Engineer: The target is acyl-coenzyme A thioesterase THEM4 from Teredinibacter.

Target sequence: MTQISMQQATHPIAKMKNHHSHKKCFACGKDNAASLGLHFYSNDNGGVTGETKSYPFLQGYPDILHGGIVATMLDSAMTHCLFHHDITALTADLHVRYLLPVPCQQKLNLTAWITRFKPPLYCLRSELHVGEKLMAYADAKFMRKEL

Starting antibody Fv: VH: EVQLQESGPSLVKPSQTLSLTCSVTGDSVTNDGWSWIRKFPGNKLEYMGYIDEDGIIYYHPSLKSRISITRDTSKNQHYLQLSSVTTEDTATYYCANDDLEYWGEGTLVTVSA VL: DIVLTQSPATLSVTPGDSVSLSCRASQSVSNYLHWYQQKSHESPRLLIKYASESVSGIPSRFSGSGSGTDFTLSINSVETEDFGMYFCQQSNDAPYTFGGGTKLEIK

Predicted starting complex, target first:
Amino acid sequence: MTQISMQQATHPIAKMKNHHSHKKCFACGKDNAASLGLHFYSNDNGGVTGETKSYPFLQGYPDILHGGIVATMLDSAMTHCLFHHDITALTADLHVRYLLPVPCQQKLNLTAWITRFKPPLYCLRSELHVGEKLMAYADAKFMRKEL
Amino acid sequence: EVQLQESGPSLVKPSQTLSLTCSVTGDSVTNDGWSWIRKFPGNKLEYMGYIDEDGIIYYHPSLKSRISITRDTSKNQHYLQLSSVTTEDTATYYCANDDLEYWGEGTLVTVSA
Amino acid sequence: DIVLTQSPATLSVTPGDSVSLSCRASQSVSNYLHWYQQKSHESPRLLIKYASESVSGIPSRFSGSGSGTDFTLSINSVETEDFGMYFCQQSNDAPYTFGGGTKLEIK
């Protein structure tokens, strides 16, 4: 891998283009009443950021965000990172590492970026933070839909 | 440190399947992705495809119906199979790692009746 | 498929000369352009990755430049061991493609 994940000074975050293929997406769809309502902003280093909350109706164990919802948030961040690059791809492999239980009623910060660019395969990383604390992350591989 | 070596028959008849083995030493086959490249007479290089460290596969579209890239983690080897060969498949075949930094020595395969 | 056109096809030089080899892509490959050397009876050897990044173990006389569609491999003060074929390769779009090569030969 030689794509540099630059931790450069953050430029103003640009709002992501609407992606019409995801109108009914469980994670980000505006036309899905059960959607998490996630949306993301691009940054100058090719990554994306987003904020959301761990609402109590998303809990698994009492007052702890459901692990499946964590995975959905992490995957959505990476999918939007690819949208930022005009890439439509399907998740081929998703590895989630849960470091700390995510309490409900917290502000959640999601980030994602490309770690390896090897078309039609793309490797990405996403992270979920509460404040500065890393709660979970994912490493995933996406395959561009047939060219 | 990482070393790659191709092996297999040097002569294959038309319509048969070309089968090559790449033996990896100095690292585990699961720690990297692996590629096959061939060089035709006249110095034309063609990237054939890869298998990554998790087993995800990419094939060149023109070869997709005839090519198979696989690996055997217990033998630390990966393999190329190319079915229904013609004389146009005569080339030197190389295996390489994911970023094409480590290459095998290459093996000439001639397709002839 | 992205076509990479290398020029010149052959470059005859005397050891000590400095040379530049050209690779032009039919559409932008960003910086996903790599350079290889292949001497007679040897495997290709990666010289430069991502247009301009050095590779461990490669002499500093090799350098790369360019982005988008126009790329150059430069060799400062050619040595006798540098004679052989040079190829560019792009990894911006599948299928990955190679240029037709430039032969560097002794004058």
């Amino acid at each position: 891998m030689t794509q540099i994940s630059m931790q450069q000074a953050t430029h103003p975050i640009a709002k992501m283009k609407n992606h019409h293929s995801h109108k009914k997406c469980f994670a980000c769809g505006k036309d899905n009443a059960a959607s998490l309502g996630l949306h993301f902003y691009s940054n100058d280093n090719g990554g994306v950021t987003g904020e959301t909350k761990s609402y109590p109706f998303l809990q698994g164990y009492p007052d702890i965000l459901h692990g499946g919802i964590v995975a959905t948030m992490l995957d959505s961040a990476m999918t939007h990172c690819l949208f930022h690059h005009d890439i439509t791809a399907l998740t081929a492999d998703l590895h989630v590492r849960y470091l700390l239980p995510v309490p409900c009623q917290q502000k959640l910060n999601l980030t994602a970026w490309i770690t390896r660019f090897k078309p039609p395969l793309y490797c990405l990383r996403s992270e979920l933070h509460v404040g500065e604390k890393l709660m979970a992350y994912a490493d995933a591989k996406f395959m561009r839909k047939e060219l | 440190e990482v070393q790659l070596q191709e092996s297999g028959p040097s002569l294959v008849k038309p319509s048969q399947t070309l089968s090559l083995t790449c033996s990896v030493t100095g690292d585990s086959v699961t720690n990297d992705g692996w590629s096959w490249i061939r060089k035709f007479p006249g110095n034309k290089l063609e990237y054939m495809g890869y298998i990554d460290e998790d087993g995800i596969i990419y094939y060149h579209p023109s070869l997709k119906s005839r090519i198979s890239i696989t690996r055997d983690t217990s033998k630390n080897q990966h393999y190329l199979q190319l079915s229904s060969v013609t004389t146009e498949d005569t080339a030197t075949y190389y295996c390489a790692n994911d970023d094409l930094e480590y290459w095998g020595e290459g093996t000439l395969v001639t397709v002839s009746a | 498929d992205i076509v990479l056109t290398q020029s010149p096809a052959t470059l005859s030089v005397t050891p000590g000369d400095s040379v530049s080899l050209s690779c032009r892509a039919s559409q932008s490959v960003s910086n996903y352009l790599h350079w290889y050397q292949q001497k007679s009876h040897e495997s290709p050897r990666l010289l430069i990755k991502y247009a301009s990044e050095s590779v461990s173990g490669i002499p500093s006389r090799f350098s790369g430049s360019g982005s988008g569609t126009d790329f150059t491999l430069s060799i400062n003060s050619v040595e006798t061991e540098d004679f052989g074929m040079y190829f560019c390769q792009q990894s911006n779009d599948a299928p990955y493609t190679f240029g037709g090569g430039t032969k560097l030969e002794i004058k």

Analyst: All the structures and outcomes here are computed predictions, and none is measured.

Engineer: Numbering sequentially along each chain, what does heavy Y58R in CDR-H2 do?

Analyst: It scores far below the starting design, which remains our template, the best design so far. Heavy Tyr58 rests against target Pro120, whereas the arginine variant has no reliably predicted placement. Aromatic rings stack well on proline, and a flexible, charged chain is probably a poor substitute.

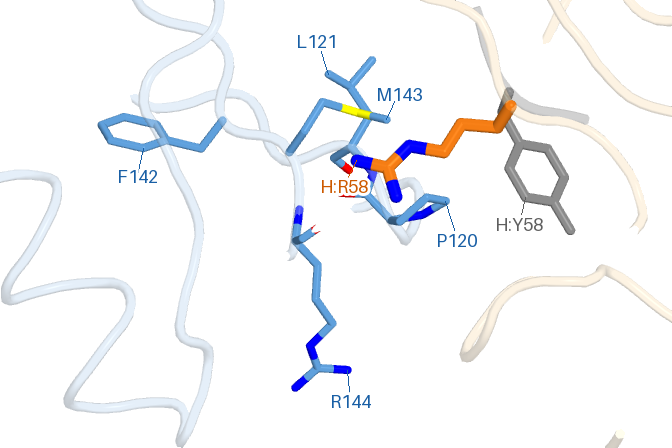
Heavy Y58R laid onto the earlier design's pose near target Pro120, Met143 and Arg144, with the old side chain gray, the new one orange and target residues blue. Dashes in these pictures mark polar contacts in a single prediction; the text counts only contacts that most of the models share.

Engineer: What about light Y96Q in CDR-L3?

Analyst: That also falls far below the template. Light Tyr96 hydrogen-bonds to the backbone of target Lys118 and Pro119 and leans on that proline. With glutamine, no convincing complex emerges. It can form hydrogen bonds too, but may lack the ring's reach and rigidity.

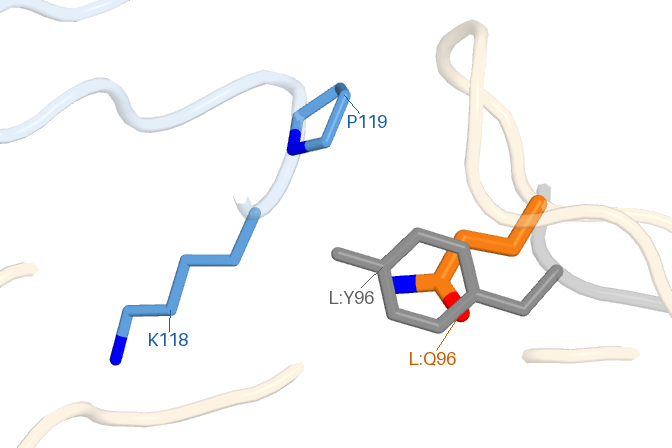
Light Y96Q beside target Lys118 and Pro119.

Engineer: And heavy Y50F in CDR-H2?

Analyst: This variant scores above the template and takes its place. Heavy Phe50 gives up the tyrosine's hydrogen bond to the target Lys118 backbone but still lies against target Lys118 and Leu121. The ring seems to be the useful part, and burying the hydroxyl may cost more than its bond returns.

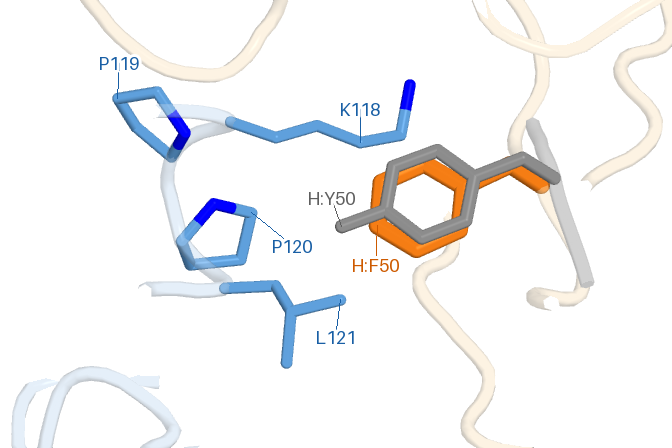
Heavy Y50F with target Lys118, Pro119, Pro120 and Leu121.

Engineer: How does heavy D54S in CDR-H2 fare together with light S91T in CDR-L3?

Analyst: The pair comes out above the template, and both replacements carry forward. Heavy Asp54 forms a salt bridge with target Lys141 but sits near the negative target Asp93. Serine hydrogen-bonds to both and nestles against the lysine, plausibly relieving repulsion. Light residue 91 only grazes target Phe117 and Pro119 either way, though neither replacement can be credited alone.

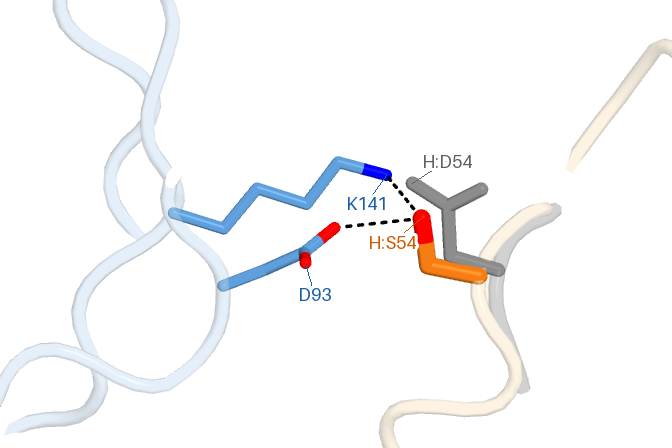
Heavy D54S with target Asp93 and Lys141.

Engineer: What happens with heavy F50L?

Analyst: It lands far below the template. Phenylalanine covers target Lys118 and Leu121, while leucine leaves the binder without a dependable pose. Hydrophobicity alone appears insufficient here, and the broad, flat ring probably matters.

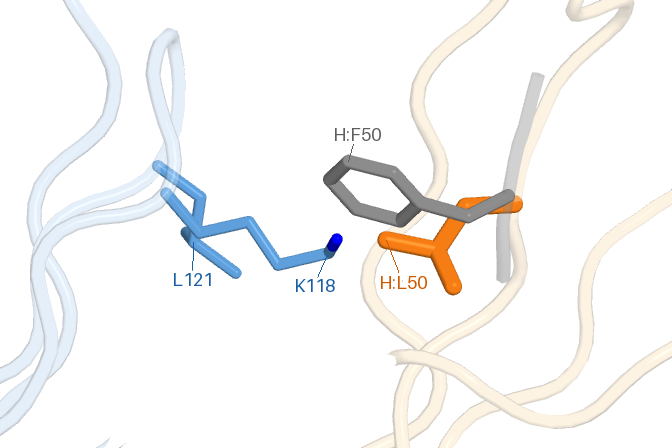
Heavy F50L next to target Lys118 and Leu121.

Engineer: Suppose heavy Y58I is paired with light N31S in CDR-L1?

Analyst: That scores below the template. Heavy Ile58 still meets target Pro120 and adds target Met143, but heavy Ile56 loses that methionine, and heavy framework Lys64 loses its salt bridge to target Glu146. Light residue 31 drops a faint contact with target Gln3. The branched side chain may unsettle its neighbours, but the two effects are not separated.

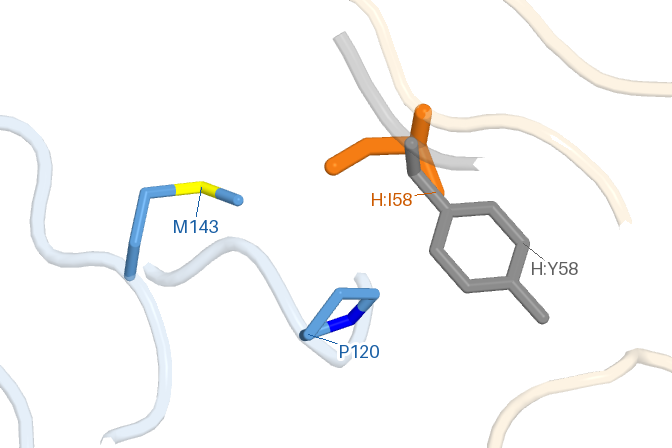
Heavy Y58I with target Pro120 and Met143.

Engineer: How about light N31R/A94D, in CDR-L1 and CDR-L3?

Analyst: It scores about level, so the template stays. Light Ala94 just brushes target Pro119 and Pro120, while aspartate presses against both and forms a salt bridge with target Arg144. Light Arg31 loses the glancing contact with target Gln3 and finds no lasting partner. The added contacts bring no net gain, perhaps because taking water from a charged group is costly.

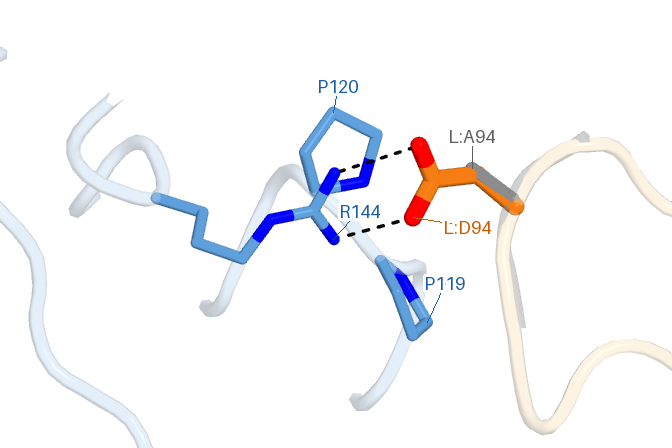
Light A94D near target Pro119, Pro120 and Arg144.

Engineer: And light A94Q alone?

Analyst: Below the template, so alanine stays. Glutamine makes fuller contact with target Pro120, where alanine only skims the two prolines. The contacts do not explain the drop.

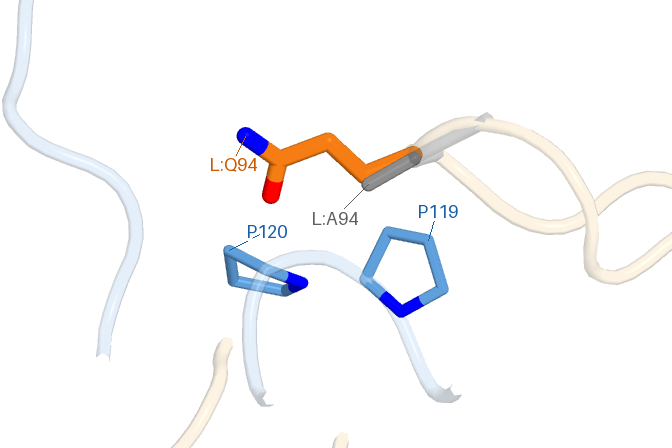
Light A94Q beside target Pro119 and Pro120.

Engineer: What comes of heavy E53D/I56L, both in CDR-H2?

Analyst: This one scores above the template and becomes the new one. Heavy Asp53 keeps the glutamate's salt bridge to target Lys141 with a shorter side chain. Heavy Leu56 stays against target Lys141 and Met143, and trades target Leu121 for Ala92. Charge and hydrophobicity are preserved, so a better fit is the likely reason, from either replacement or both.

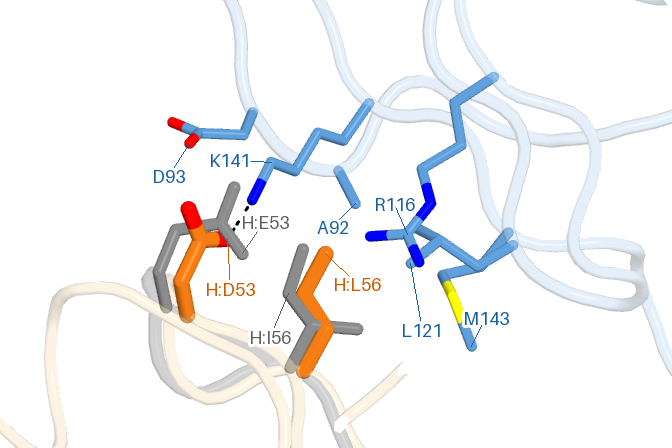
Heavy E53D/I56L among target Ala92, Leu121, Lys141 and Met143.

Engineer: Where does heavy Y58W/D99L land, with the second replacement in CDR-H3?

Analyst: Below the template. Tryptophan sits on target Pro120 as tyrosine does, but heavy Leu99 has no stable contact, whereas heavy Asp99 forms a salt bridge with target Arg116. Losing that charge pair is a plausible cause, although the bulkier ring may contribute.

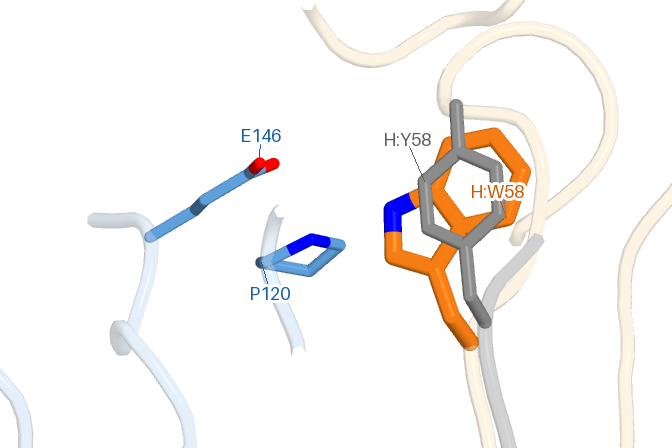
Heavy Y58W with target Pro120 and Glu146.

Engineer: What about light N31D/Y96L?

Analyst: The variant scores far below the template. Light residue 31 has no steady partner before or after. Light Leu96 cannot make the tyrosine's hydrogen bonds to the backbone of target Lys118 and Pro119, and hardly reaches them. The binder shifts, bringing light Ala94 against target Pro120 while parting heavy Leu56 from target Met143 and heavy Asp99 from target Arg116. This suggests the tyrosine helps position the whole Fv, though the accompanying replacement may play a part.

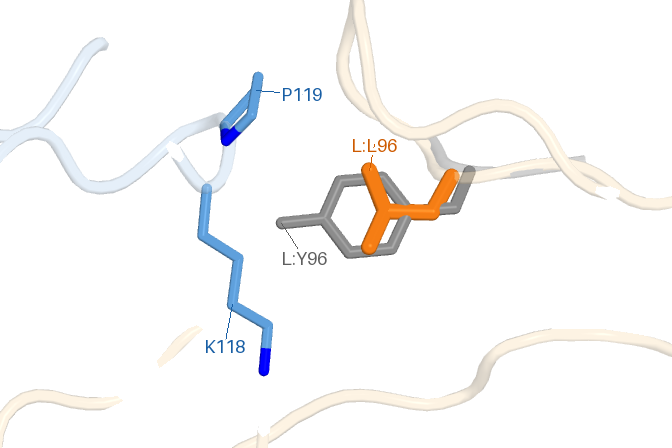
Light Y96L near target Lys118 and Pro119, with the old binder laid onto the new pose.

Engineer: And light Y96F?

Analyst: It comes in below the template. Phenylalanine lies against target Lys118 and Pro119 but lacks the hydroxyl that bonds to their backbone. The loss is smaller than in the glutamine and leucine variants, so both ring and hydroxyl appear to count.

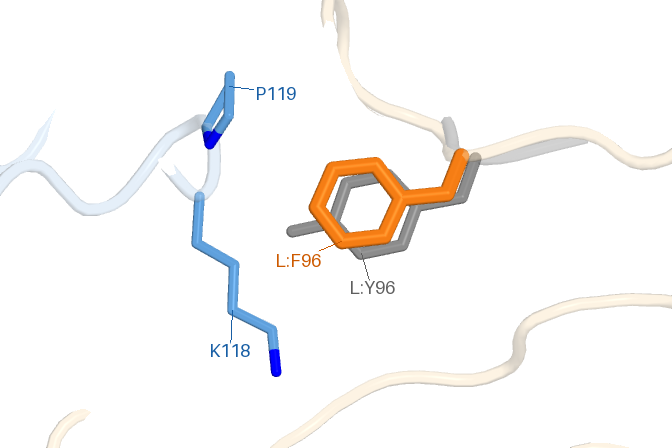
Light Y96F with target Lys118 and Pro119.

Engineer: How does heavy D52W in CDR-H2 do?

Analyst: Far below the template. Heavy Asp52 touches target Leu121 and pairs with the charge of target Lys141, while the tryptophan variant cannot be placed with confidence. Lost charge, excess bulk or both could be responsible.

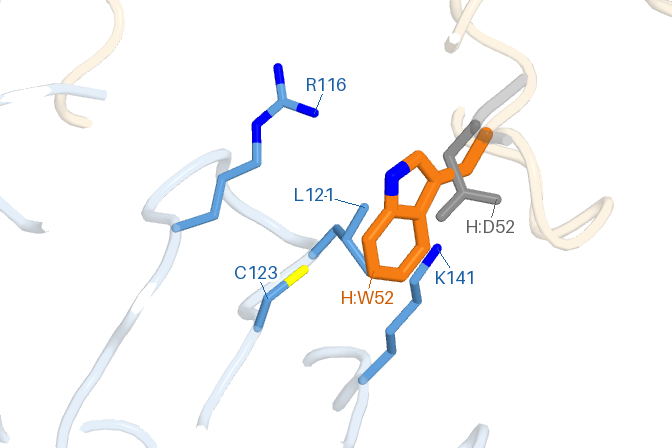
Heavy D52W laid onto the earlier design's pose, with target Arg116, Leu121, Cys123 and Lys141.

Engineer: What does light N31K do?

Analyst: It scores roughly even with the template and is not kept. Neither asparagine nor lysine holds a contact with the target, which probably explains the indifference.

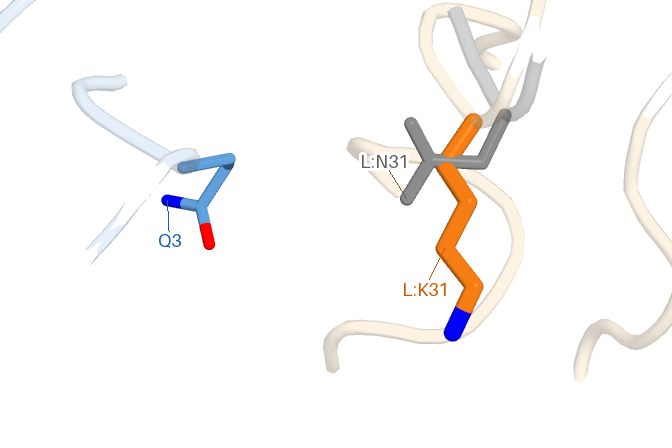
Light N31K shown with target Gln3.

Engineer: And light Y50R/E53L in CDR-L2?

Analyst: Essentially a tie, so the template stands. Neither position engages the target consistently, before or after, and the change in charge seems to be tolerated for that reason.

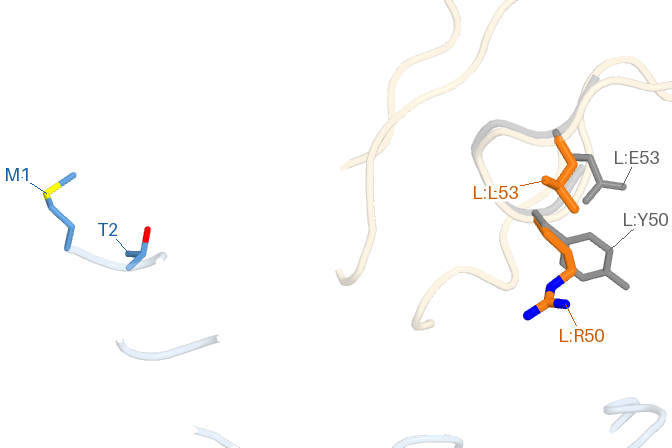
Light Y50R/E53L shown with target Met1 and Thr2.

Engineer: What happens when heavy F50E joins light N92Y in CDR-L3?

Analyst: Together they score far below the template. Heavy Glu50 exchanges the ring's packing against target Lys118 and Leu121 for a salt bridge to that lysine, while heavy Asp98 loses its own bridge to it. Light Asn92 only grazes target Phe117 and Pro119, whereas tyrosine settles against target Met1 and Phe117. Light Asp93 also gains a salt bridge to target Arg144, and light Tyr96 gains packing against target Lys118. These gains apparently cannot offset the lost ring and bridge, which agrees with heavy F50L, though neither replacement is isolated here.

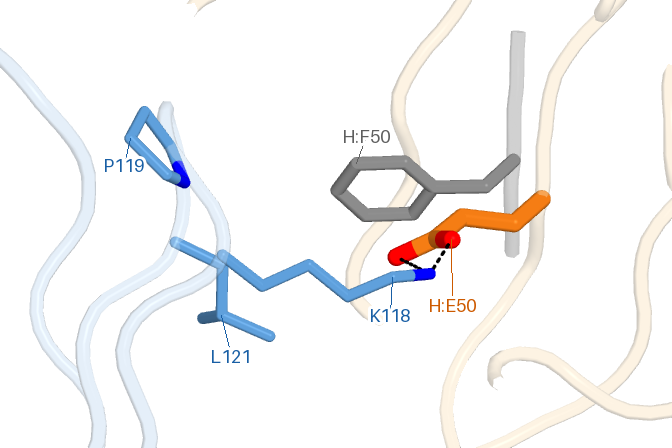
Heavy F50E beside target Lys118, Pro119 and Leu121.

Engineer: Which design is best overall?

Analyst: The one carrying heavy Y50F/E53D/D54S/I56L and light S91T. It scores far above the start, with moderate confidence in its predicted interface.

Final sequences: VH: EVQLQESGPSLVKPSQTLSLTCSVTGDSVTNDGWSWIRKFPGNKLEYMGFIDDSGLIYYHPSLKSRISITRDTSKNQHYLQLSSVTTEDTATYYCANDDLEYWGEGTLVTVSA VL: DIVLTQSPATLSVTPGDSVSLSCRASQSVSNYLHWYQQKSHESPRLLIKYASESVSGIPSRFSGSGSGTDFTLSINSVETEDFGMYFCQQTNDAPYTFGGGTKLEIK

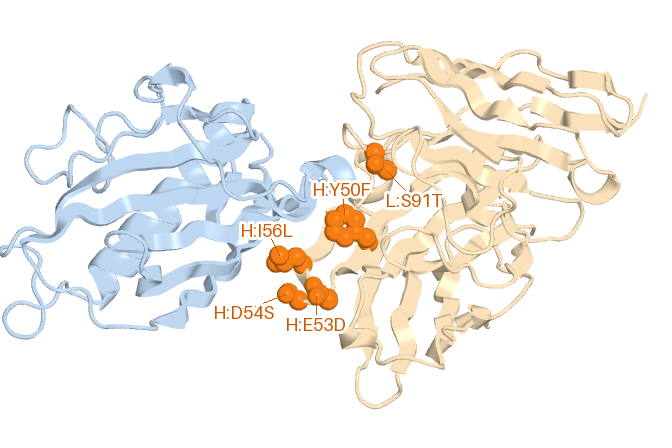
The whole final complex, with the target pale blue, the binder pale orange and the side chains that differ from the start as orange spheres.

Engineer: So what does this target want from a binder?

Analyst: The predictions favor acids facing its basic residues: heavy Asp52 and Asp53 at target Lys141, heavy Asp98 at target Arg116 and Lys118, and heavy Asp99 at target Arg116. Paired replacements also point to a small, neutral, polar residue at heavy 54, near target Asp93, and leucine at heavy 56, against target Ala92 and Met143.

Along target Phe117 to Leu121, they favor aromatic rings: phenylalanine at heavy 50, tyrosine at heavy 58, and tyrosine at light 96, whose hydroxyl reaches the target backbone. Light Tyr32 covers target Phe117, though it, like heavy Asp98, is never varied.

For predicted binding, avoid removing the rings at heavy 50, heavy 58 and light 96, putting a bulky neutral residue at heavy 52, or placing glutamine at light 94. Light 31, 50 and 53 appear to offer little to gain.